# A nanobody against the helix and strand edge of an acyl-CoA thioesterase

A lysine stands out from a largely hydrophobic helix face at this site on an acyl-CoA thioesterase from Bacteroidota, with the edge of a β-strand running alongside. The binder is a nanobody (VHH). All structures and outcomes here are computed predictions, and none has been confirmed by experiment.

Target sequence: MVPSYANFGDKVHGGVILSIMDKVAYATAVKHCEGYVVTVGVDGVEFHEPVEIGNLLTLKSRVNYVGKTSMIIGIRAESTDIKTGKITHTNTAYFTMTMKPSESPTEVPGLILRNEEDIRRFAEGKYMKQLGSEKRKMLKGSMEDKSQEELRQMIAGERMQLG

Starting nanobody: EVQLLESGGGLVQPGGSLRLSCAASGRTVSFLWMAWFRQAPGKERELVSEIFSSGATNYADSVKGRFTISRDNSKNTLYLQMNSLKPEDTAVYYCNALDDTPDGIVSYWGQGTLVTVSS

Folding the sequences together gives this model.
């Protein structure tokens, strides 16, 4: 057996990392709210460094913001080379989680903010939620009322061809 | 230091069965989440089945009804019972676990166990 052949393409694909981060976000949210949650959106997914096969992946998560039924979970991913001990920040992502409807309506428990960083993260989360909502309103509302002629005008000159 | 060790792989004929085990060693831990992934030659690693600390489970569509994930919390061991095996199930199977530590949630991978389904 030749270990070097087994390591062709020796990096963990970003999709796998993202799926693990989603599981972390789910676990973090359930721990906080003790309810059934789903992922609504993910922001900030930029893989700055690859994760090598064989490195230890550490996911530092916290509930940054809570609304009535929603939470924003911040997750910092770090990769540790177990031979050298070198730690690399691979990405940070923000998962928006919402509680599923149930027969017993419940609200997400509030957060206790203990320091300036907690306050900053909460404020950032509130802002992210607001921006996301406004983006959805702009896209959906603006596009629903547009005619085909208007849509074609909006994309005139872009790198496409109608087929 | 937690280590995951898979076992139970091997060569089996189509229609056969195998039971994979993933034993955690080092310190005794209660994992938030454990899963089986697989990677066929030339393909990306894919999620096969997962189990949450609540006991809730999920399966990839390609294995539903044929594979059963379970774990024995007293032994920190994850199992995958694989029935009605097909050549398409040939892959290296990896165990993954998420450990909730004071310094963050740590993802551990096993080294993998080879399953070959061939006539």

Numbering is sequential along each chain and follows no antibody scheme. In the starting model, the lysine, target K23, forms a salt bridge with binder E50 and lies against binder W33. CDR3 follows the strand, where binder I105 and S107 make backbone hydrogen bonds to target L59 and L57, respectively. Each mutant is compared with the template, meaning the best design so far.

## CDR3 beside target T58 and K60

D103Q leaves predicted binding about the same, and the template is unchanged. This CDR3 aspartate only grazes target T58 and K60, and glutamine grazes K60 alone. The negative charge seems to gain little from the nearby lysine.

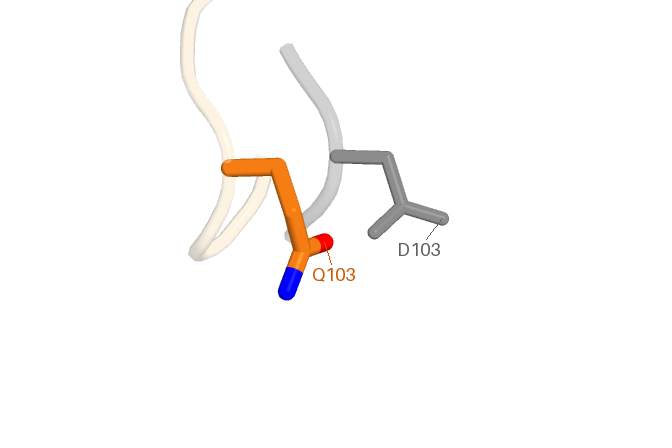
D103Q, with the old side chain in gray and the new one in orange; target residues, blue in close-ups, are too distant to be drawn here. Here and below, any dashes link polar atoms that lie close in one sampled model; some don't hold up in repeat predictions, and the text doesn't count them.

G104R, at the next CDR3 position, is predicted to weaken binding. The glycine lightly touches target L59 and K60, whereas the mutant cannot be placed reliably. The loop may need glycine's small size or backbone freedom here, and G104 stays.

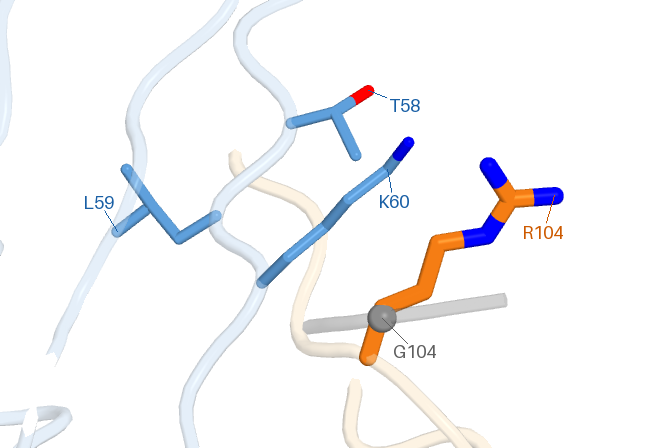
G104R with target T58, L59 and K60.

The calculation favors D103A, which enters the template. Alanine brushes target T58 and K60 just as aspartate does, so the contacts do not explain the gain. Since neutral glutamine makes no difference, nonpolar character may matter more than the loss of charge.

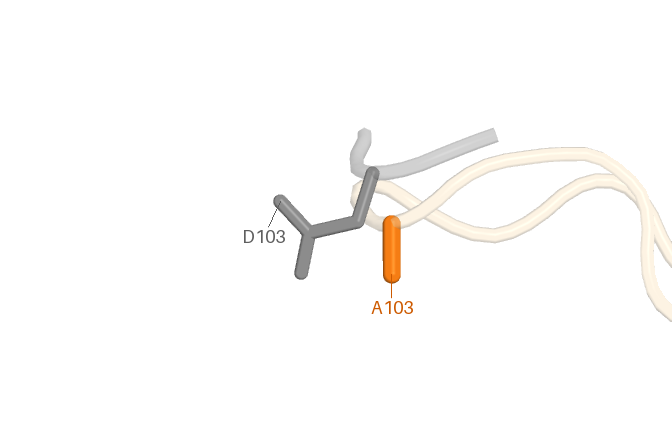
D103A, with no target residue near enough to draw.

## The target helix around I20 and the adjoining strand

L32E in CDR1 with L98F in CDR3 is strongly disfavored by the calculation. In the template, binder L32 has no steady target contact, while L98 rests on target I20. The mutant has no dependable pose, and either the added charge or the bulkier ring could be responsible.

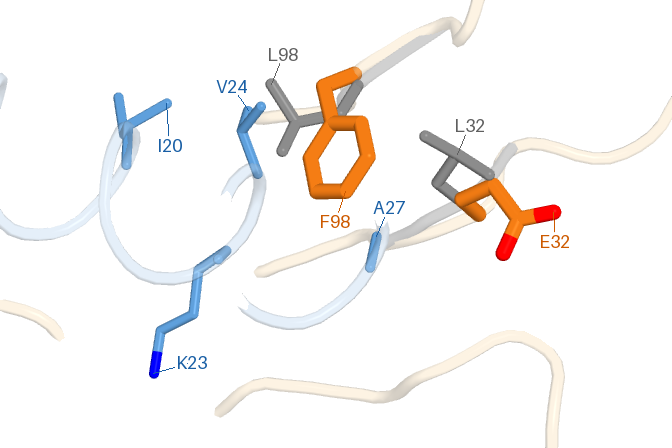
L98F and L32E laid onto the template's pose, with target I20, K23, V24 and A27.

Pairing L98F with D100Y, also in CDR3, is predicted to weaken binding greatly. The leucine on target I20 and an aspartate that only skims target K31 in this template both become aromatic, and no reliable pose emerges. The rings may be hard to fit against the helix.

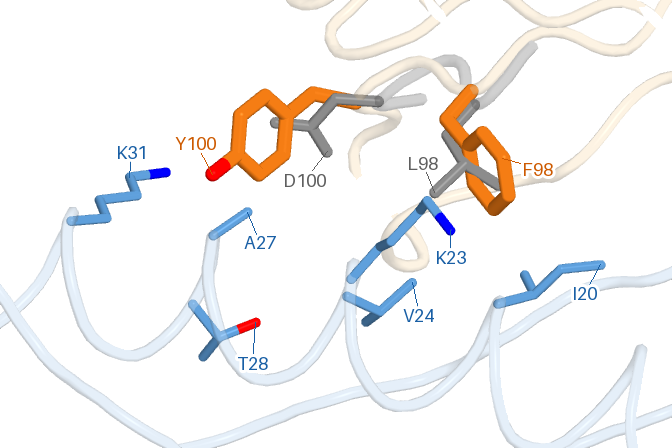
L98F and D100Y with target I20, K23, V24, A27, T28 and K31.

F52L in CDR2 with L98F is heavily disfavored by the calculation. Binder F52 lies against target K23 and Y26, so this mutant removes a ring there while adding one at I20. Its placement is too uncertain to show which contacts survive.

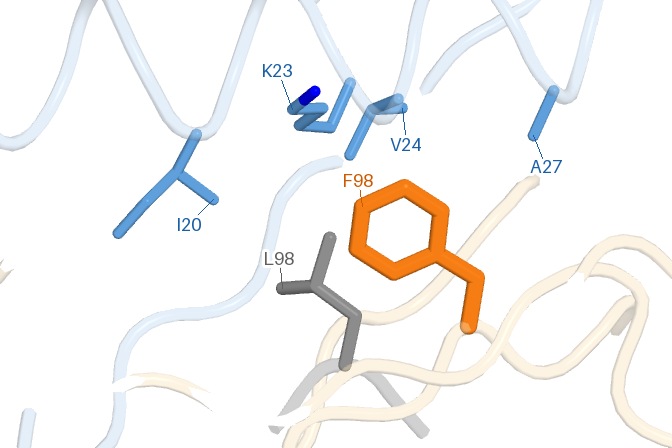
L98F with target I20, K23, V24 and A27.

For L32A with L98F, the prediction is much weaker binding. Alanine trims a side chain with no steady target contact, yet the pose is again unresolved. L98F is the common suspect in these mutants, perhaps because a rigid ring fits against target I20 less well than leucine, but it is never tested alone. None of these replacements is carried forward.

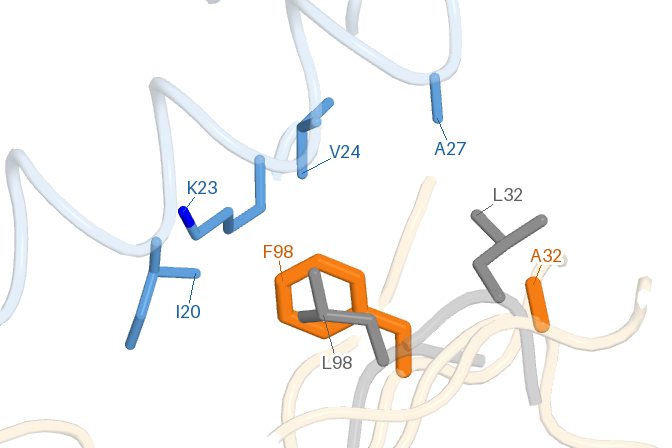
L98F and L32A with target I20, K23, V24 and A27.

The calculation strongly disfavors D100F with V106E, both in CDR3. Template D100 lightly touches target K31, and V106 packs against target L56; the mutant has no trustworthy pose and is dropped. A carboxylate is a poor partner for leucine, and phenylalanine cannot offset a lysine's charge, so either replacement may contribute.

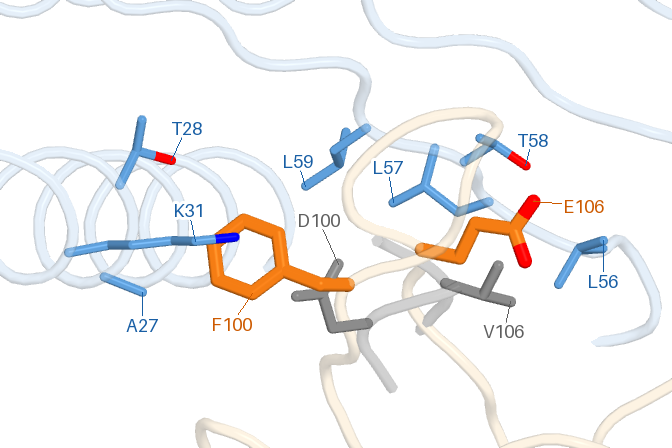
D100F and V106E with target residues including T28, K31, L56 and T58.

N96I, at the base of CDR3, is predicted to weaken binding sharply and is not kept. Isoleucine packs against target I20, which asparagine hardly reaches, but the nanobody shifts. Binder L98 moves from target I20 to V24, and binder S107 loses its packing on target L57. The new hydrophobic contact appears to come at the expense of the surrounding fit.

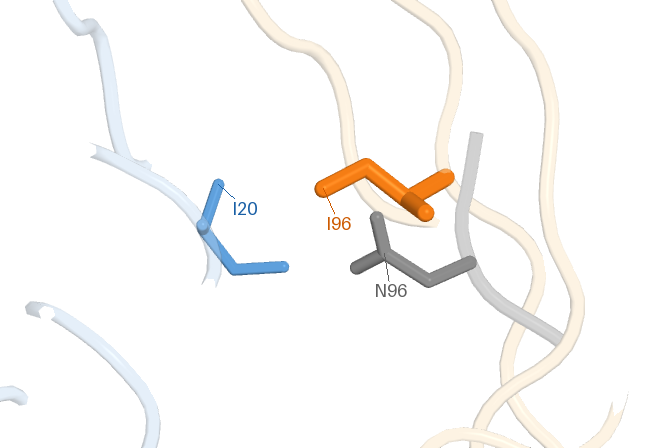
N96I with target I20.

N96S with L98P is strongly disfavored by the calculation. Both original residues face target I20, the asparagine loosely and the leucine closely, and the mutant cannot be positioned with confidence. Proline shortens the side chain's reach and restricts the backbone, a plausible cost that cannot be separated from the effect of serine.

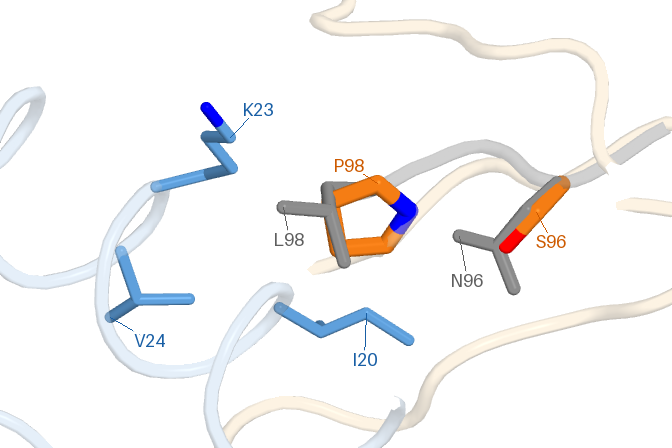
L98P and N96S laid onto the template's pose, with target I20, K23 and V24.

Much weaker binding is also predicted for L32F with N96A. Binder L32 has no steady partner and N96 only grazes target I20, so lost contacts hardly explain the unresolved pose. N96 may help shape CDR3, although the ring at position 32 could also interfere. The template still carries only D103A.

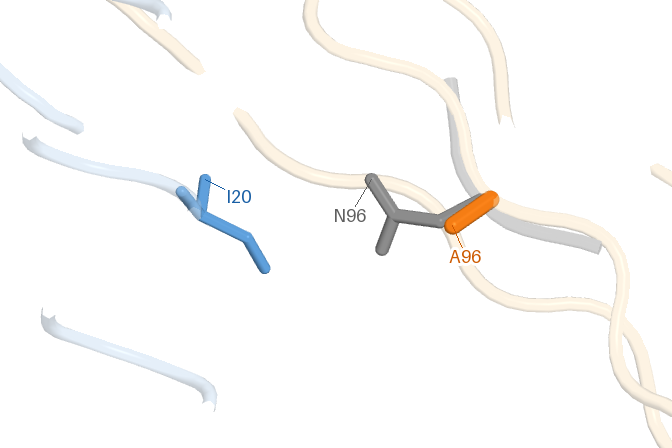
N96A laid onto the template's pose, with target I20.

## Between helix and strand, near target A27 and K31

L32I in CDR1 with I105F in CDR3 is predicted to strengthen binding, and both join the template. F105 keeps the backbone hydrogen bond to target L59 and extends its packing from V24 to A27, whose small side chain plausibly leaves room for a ring. Binder I32 now brushes A27 too. Elsewhere, binder L98 gains packing on target V24, while binder F52 loses it on Y26. This mutant alone cannot divide the credit between its replacements.

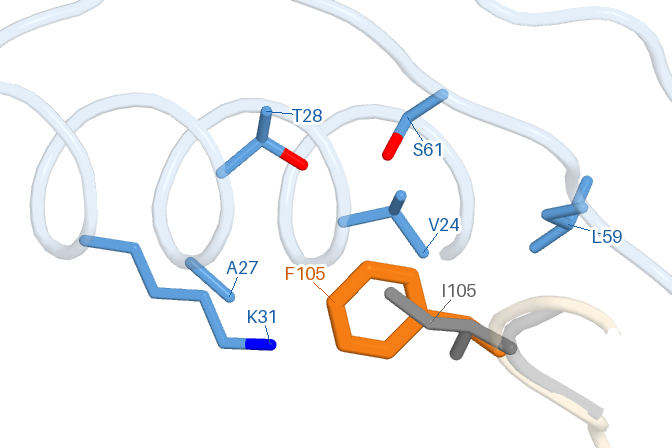
I105F with target V24, A27, T28, K31, L59 and S61.

D100N with V106F is heavily disfavored by the calculation, and the template stands. Template D100 now forms a salt bridge with target K31, and V106 sits against target L56. The mutant gives no reliable pose. Asparagine lacks the charge for that bridge and phenylalanine may crowd the strand, but their effects are not separated.

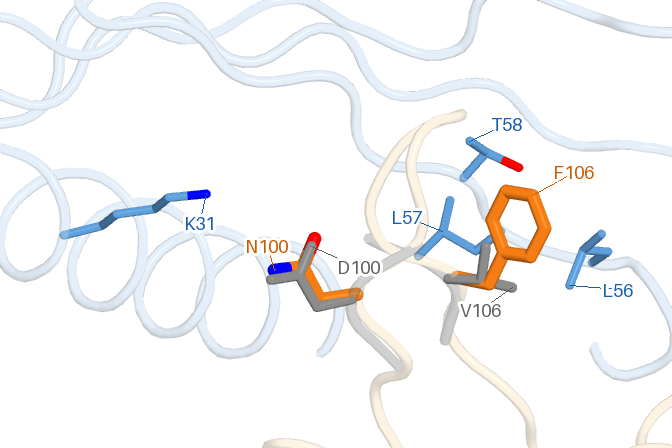
V106F and D100N with target K31, L56, L57 and T58.

The reversion F105I is predicted to weaken binding, so F105 stays. Isoleucine retains target V24 and the backbone bond to L59 but no longer packs on A27. Binder F52 trades target K23 for Y26, and packing is lost between binder F37 and target V16 and between binder L98 and target V24. Because I32 remains, this comparison isolates a benefit from the ring, which may help seat the wider interface.

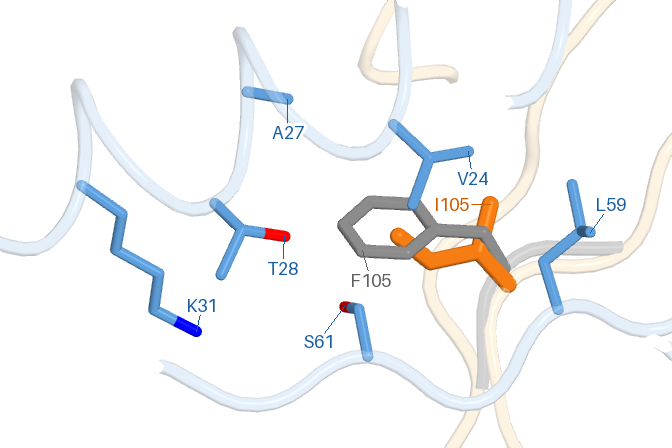
F105I with target V24, A27, T28, K31, L59 and S61.

The calculation disfavors A103D with F105Y, and neither is retained. Tyrosine preserves the contacts with target V24, A27 and L59 and adds a hydrogen bond to K31, while binder L98 loses its packing on target I20. Binder position 103 still only skims target T58 and K60. Since A103D undoes an earlier gain, the loss cannot be assigned to tyrosine.

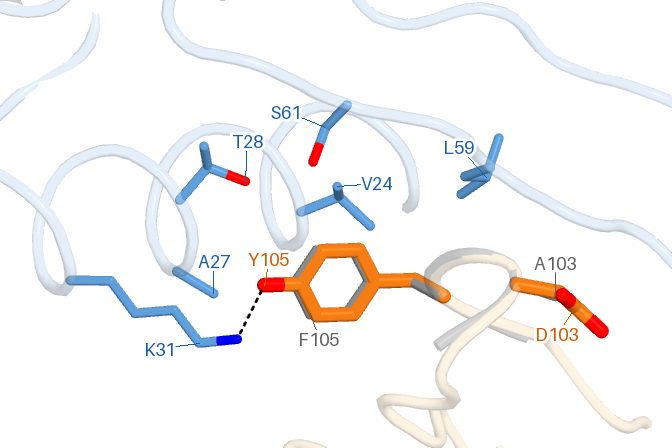
F105Y and A103D with target V24, A27, T28, K31, L59 and S61.

## Target K23 and the strand at L56 and L57

E50D in CDR2 with Y108F in CDR3 is favored by the calculation and becomes the template. The shorter acid keeps the salt bridge to target K23, and the ring, now without its hydroxyl, still lies on target L56. Binder F52 regains packing on target Y26. A subtly better fit around the lysine or a less polar partner for the leucine could explain the result, but neither replacement is tested alone.

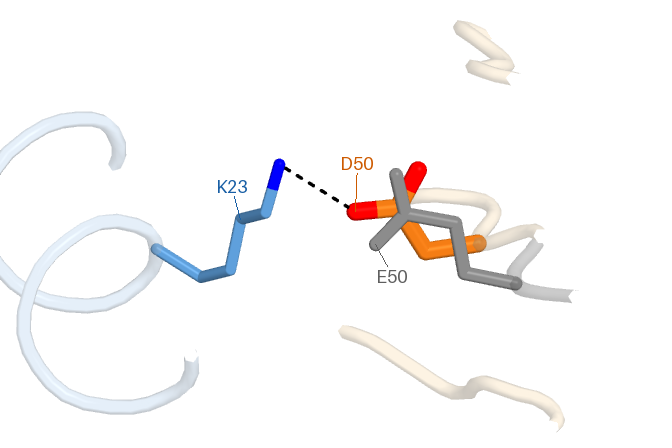
E50D with target K23.

Together, the CDR3 replacements D100W and S107Y are predicted to weaken binding greatly and are set aside. Tryptophan lies against target K31 but gives up the salt bridge. Tyrosine keeps serine's backbone bond and packing with target L57 and also reaches I20, while binder framework residue W109 loses its packing on target V16. The extra aromatic surface apparently fails to repay the interactions lost.

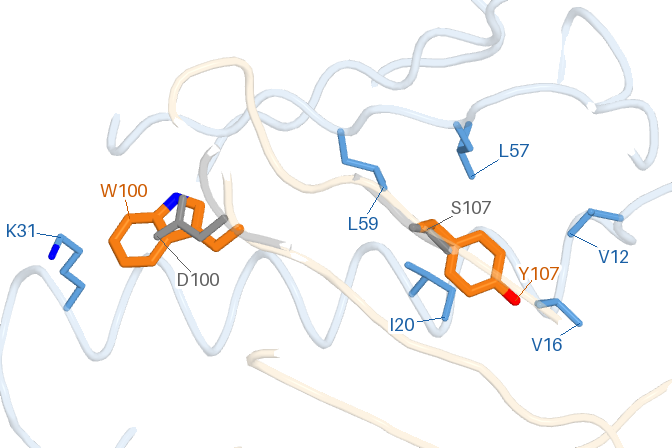
S107Y and D100W with target V12, V16, I20, K31, L57 and L59.

N58S in CDR2 with A103I in CDR3 makes essentially no difference to predicted binding, so the template is kept. Before and after, binder position 58 only grazes target K23, and position 103 grazes target T58 and K60. Unless the effects cancel, both positions have some latitude, and a nonpolar residue at 103 need not be small.

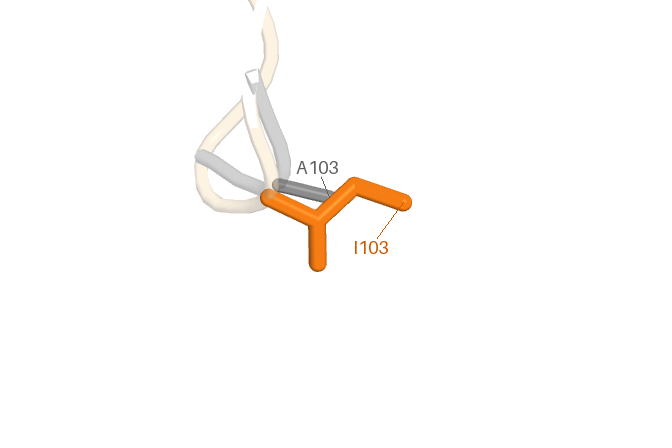
A103I, with no target residue near enough to draw.

## The whole interface

The best design overall carries L32I, E50D, D103A, I105F and Y108F. The calculation favors it over the starting nanobody by a wide margin and models its interface with confidence.

Final nanobody: EVQLLESGGGLVQPGGSLRLSCAASGRTVSFIWMAWFRQAPGKERELVSDIFSSGATNYADSVKGRFTISRDNSKNTLYLQMNSLKPEDTAVYYCNALDDTPAGFVSFWGQGTLVTVSS

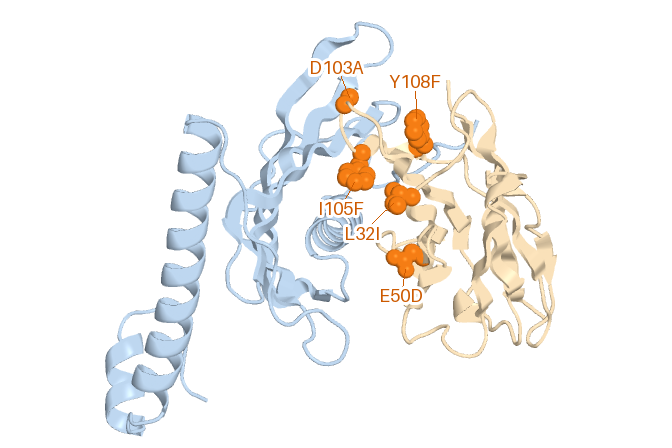
The final complex, with the target in pale blue, the binder in pale orange and the side chains that differ from the start as orange spheres.

The predictions favor a binder whose CDR3 pairs with the target's strand edge while covering the helix with hydrophobic side chains. Binder positions 105 and 107 supply backbone hydrogen bonds to target L59 and L57. Phenylalanine is preferred to isoleucine at 105, where it spans target V24 and A27. In the favored arrangement, binder L98 covers target I20 and V24, and binder V106 and F108 give target L56 nonpolar partners. Alanine is preferred to aspartate at the peripheral binder position 103.

The favored design also meets the helix lysines with acids, binder D50 for target K23 and binder D100 for target K31. Aromatic binder residues W33 and F52 pack around K23. From the framework, F37 and W109 cover target V16, Y94 meets target Y5, and E44 hydrogen-bonds to target H13. These framework positions and W33 are never varied, so their preferences remain open.

The predictions argue directly against N96I and G104R. They also disfavor every mutant that replaces L98, D100, V106, S107 or F52, although that evidence comes only from paired replacements. On this target, added bulk or an extra contact can accompany weaker predicted binding, so each is best judged by what happens to the neighboring packing and salt bridges.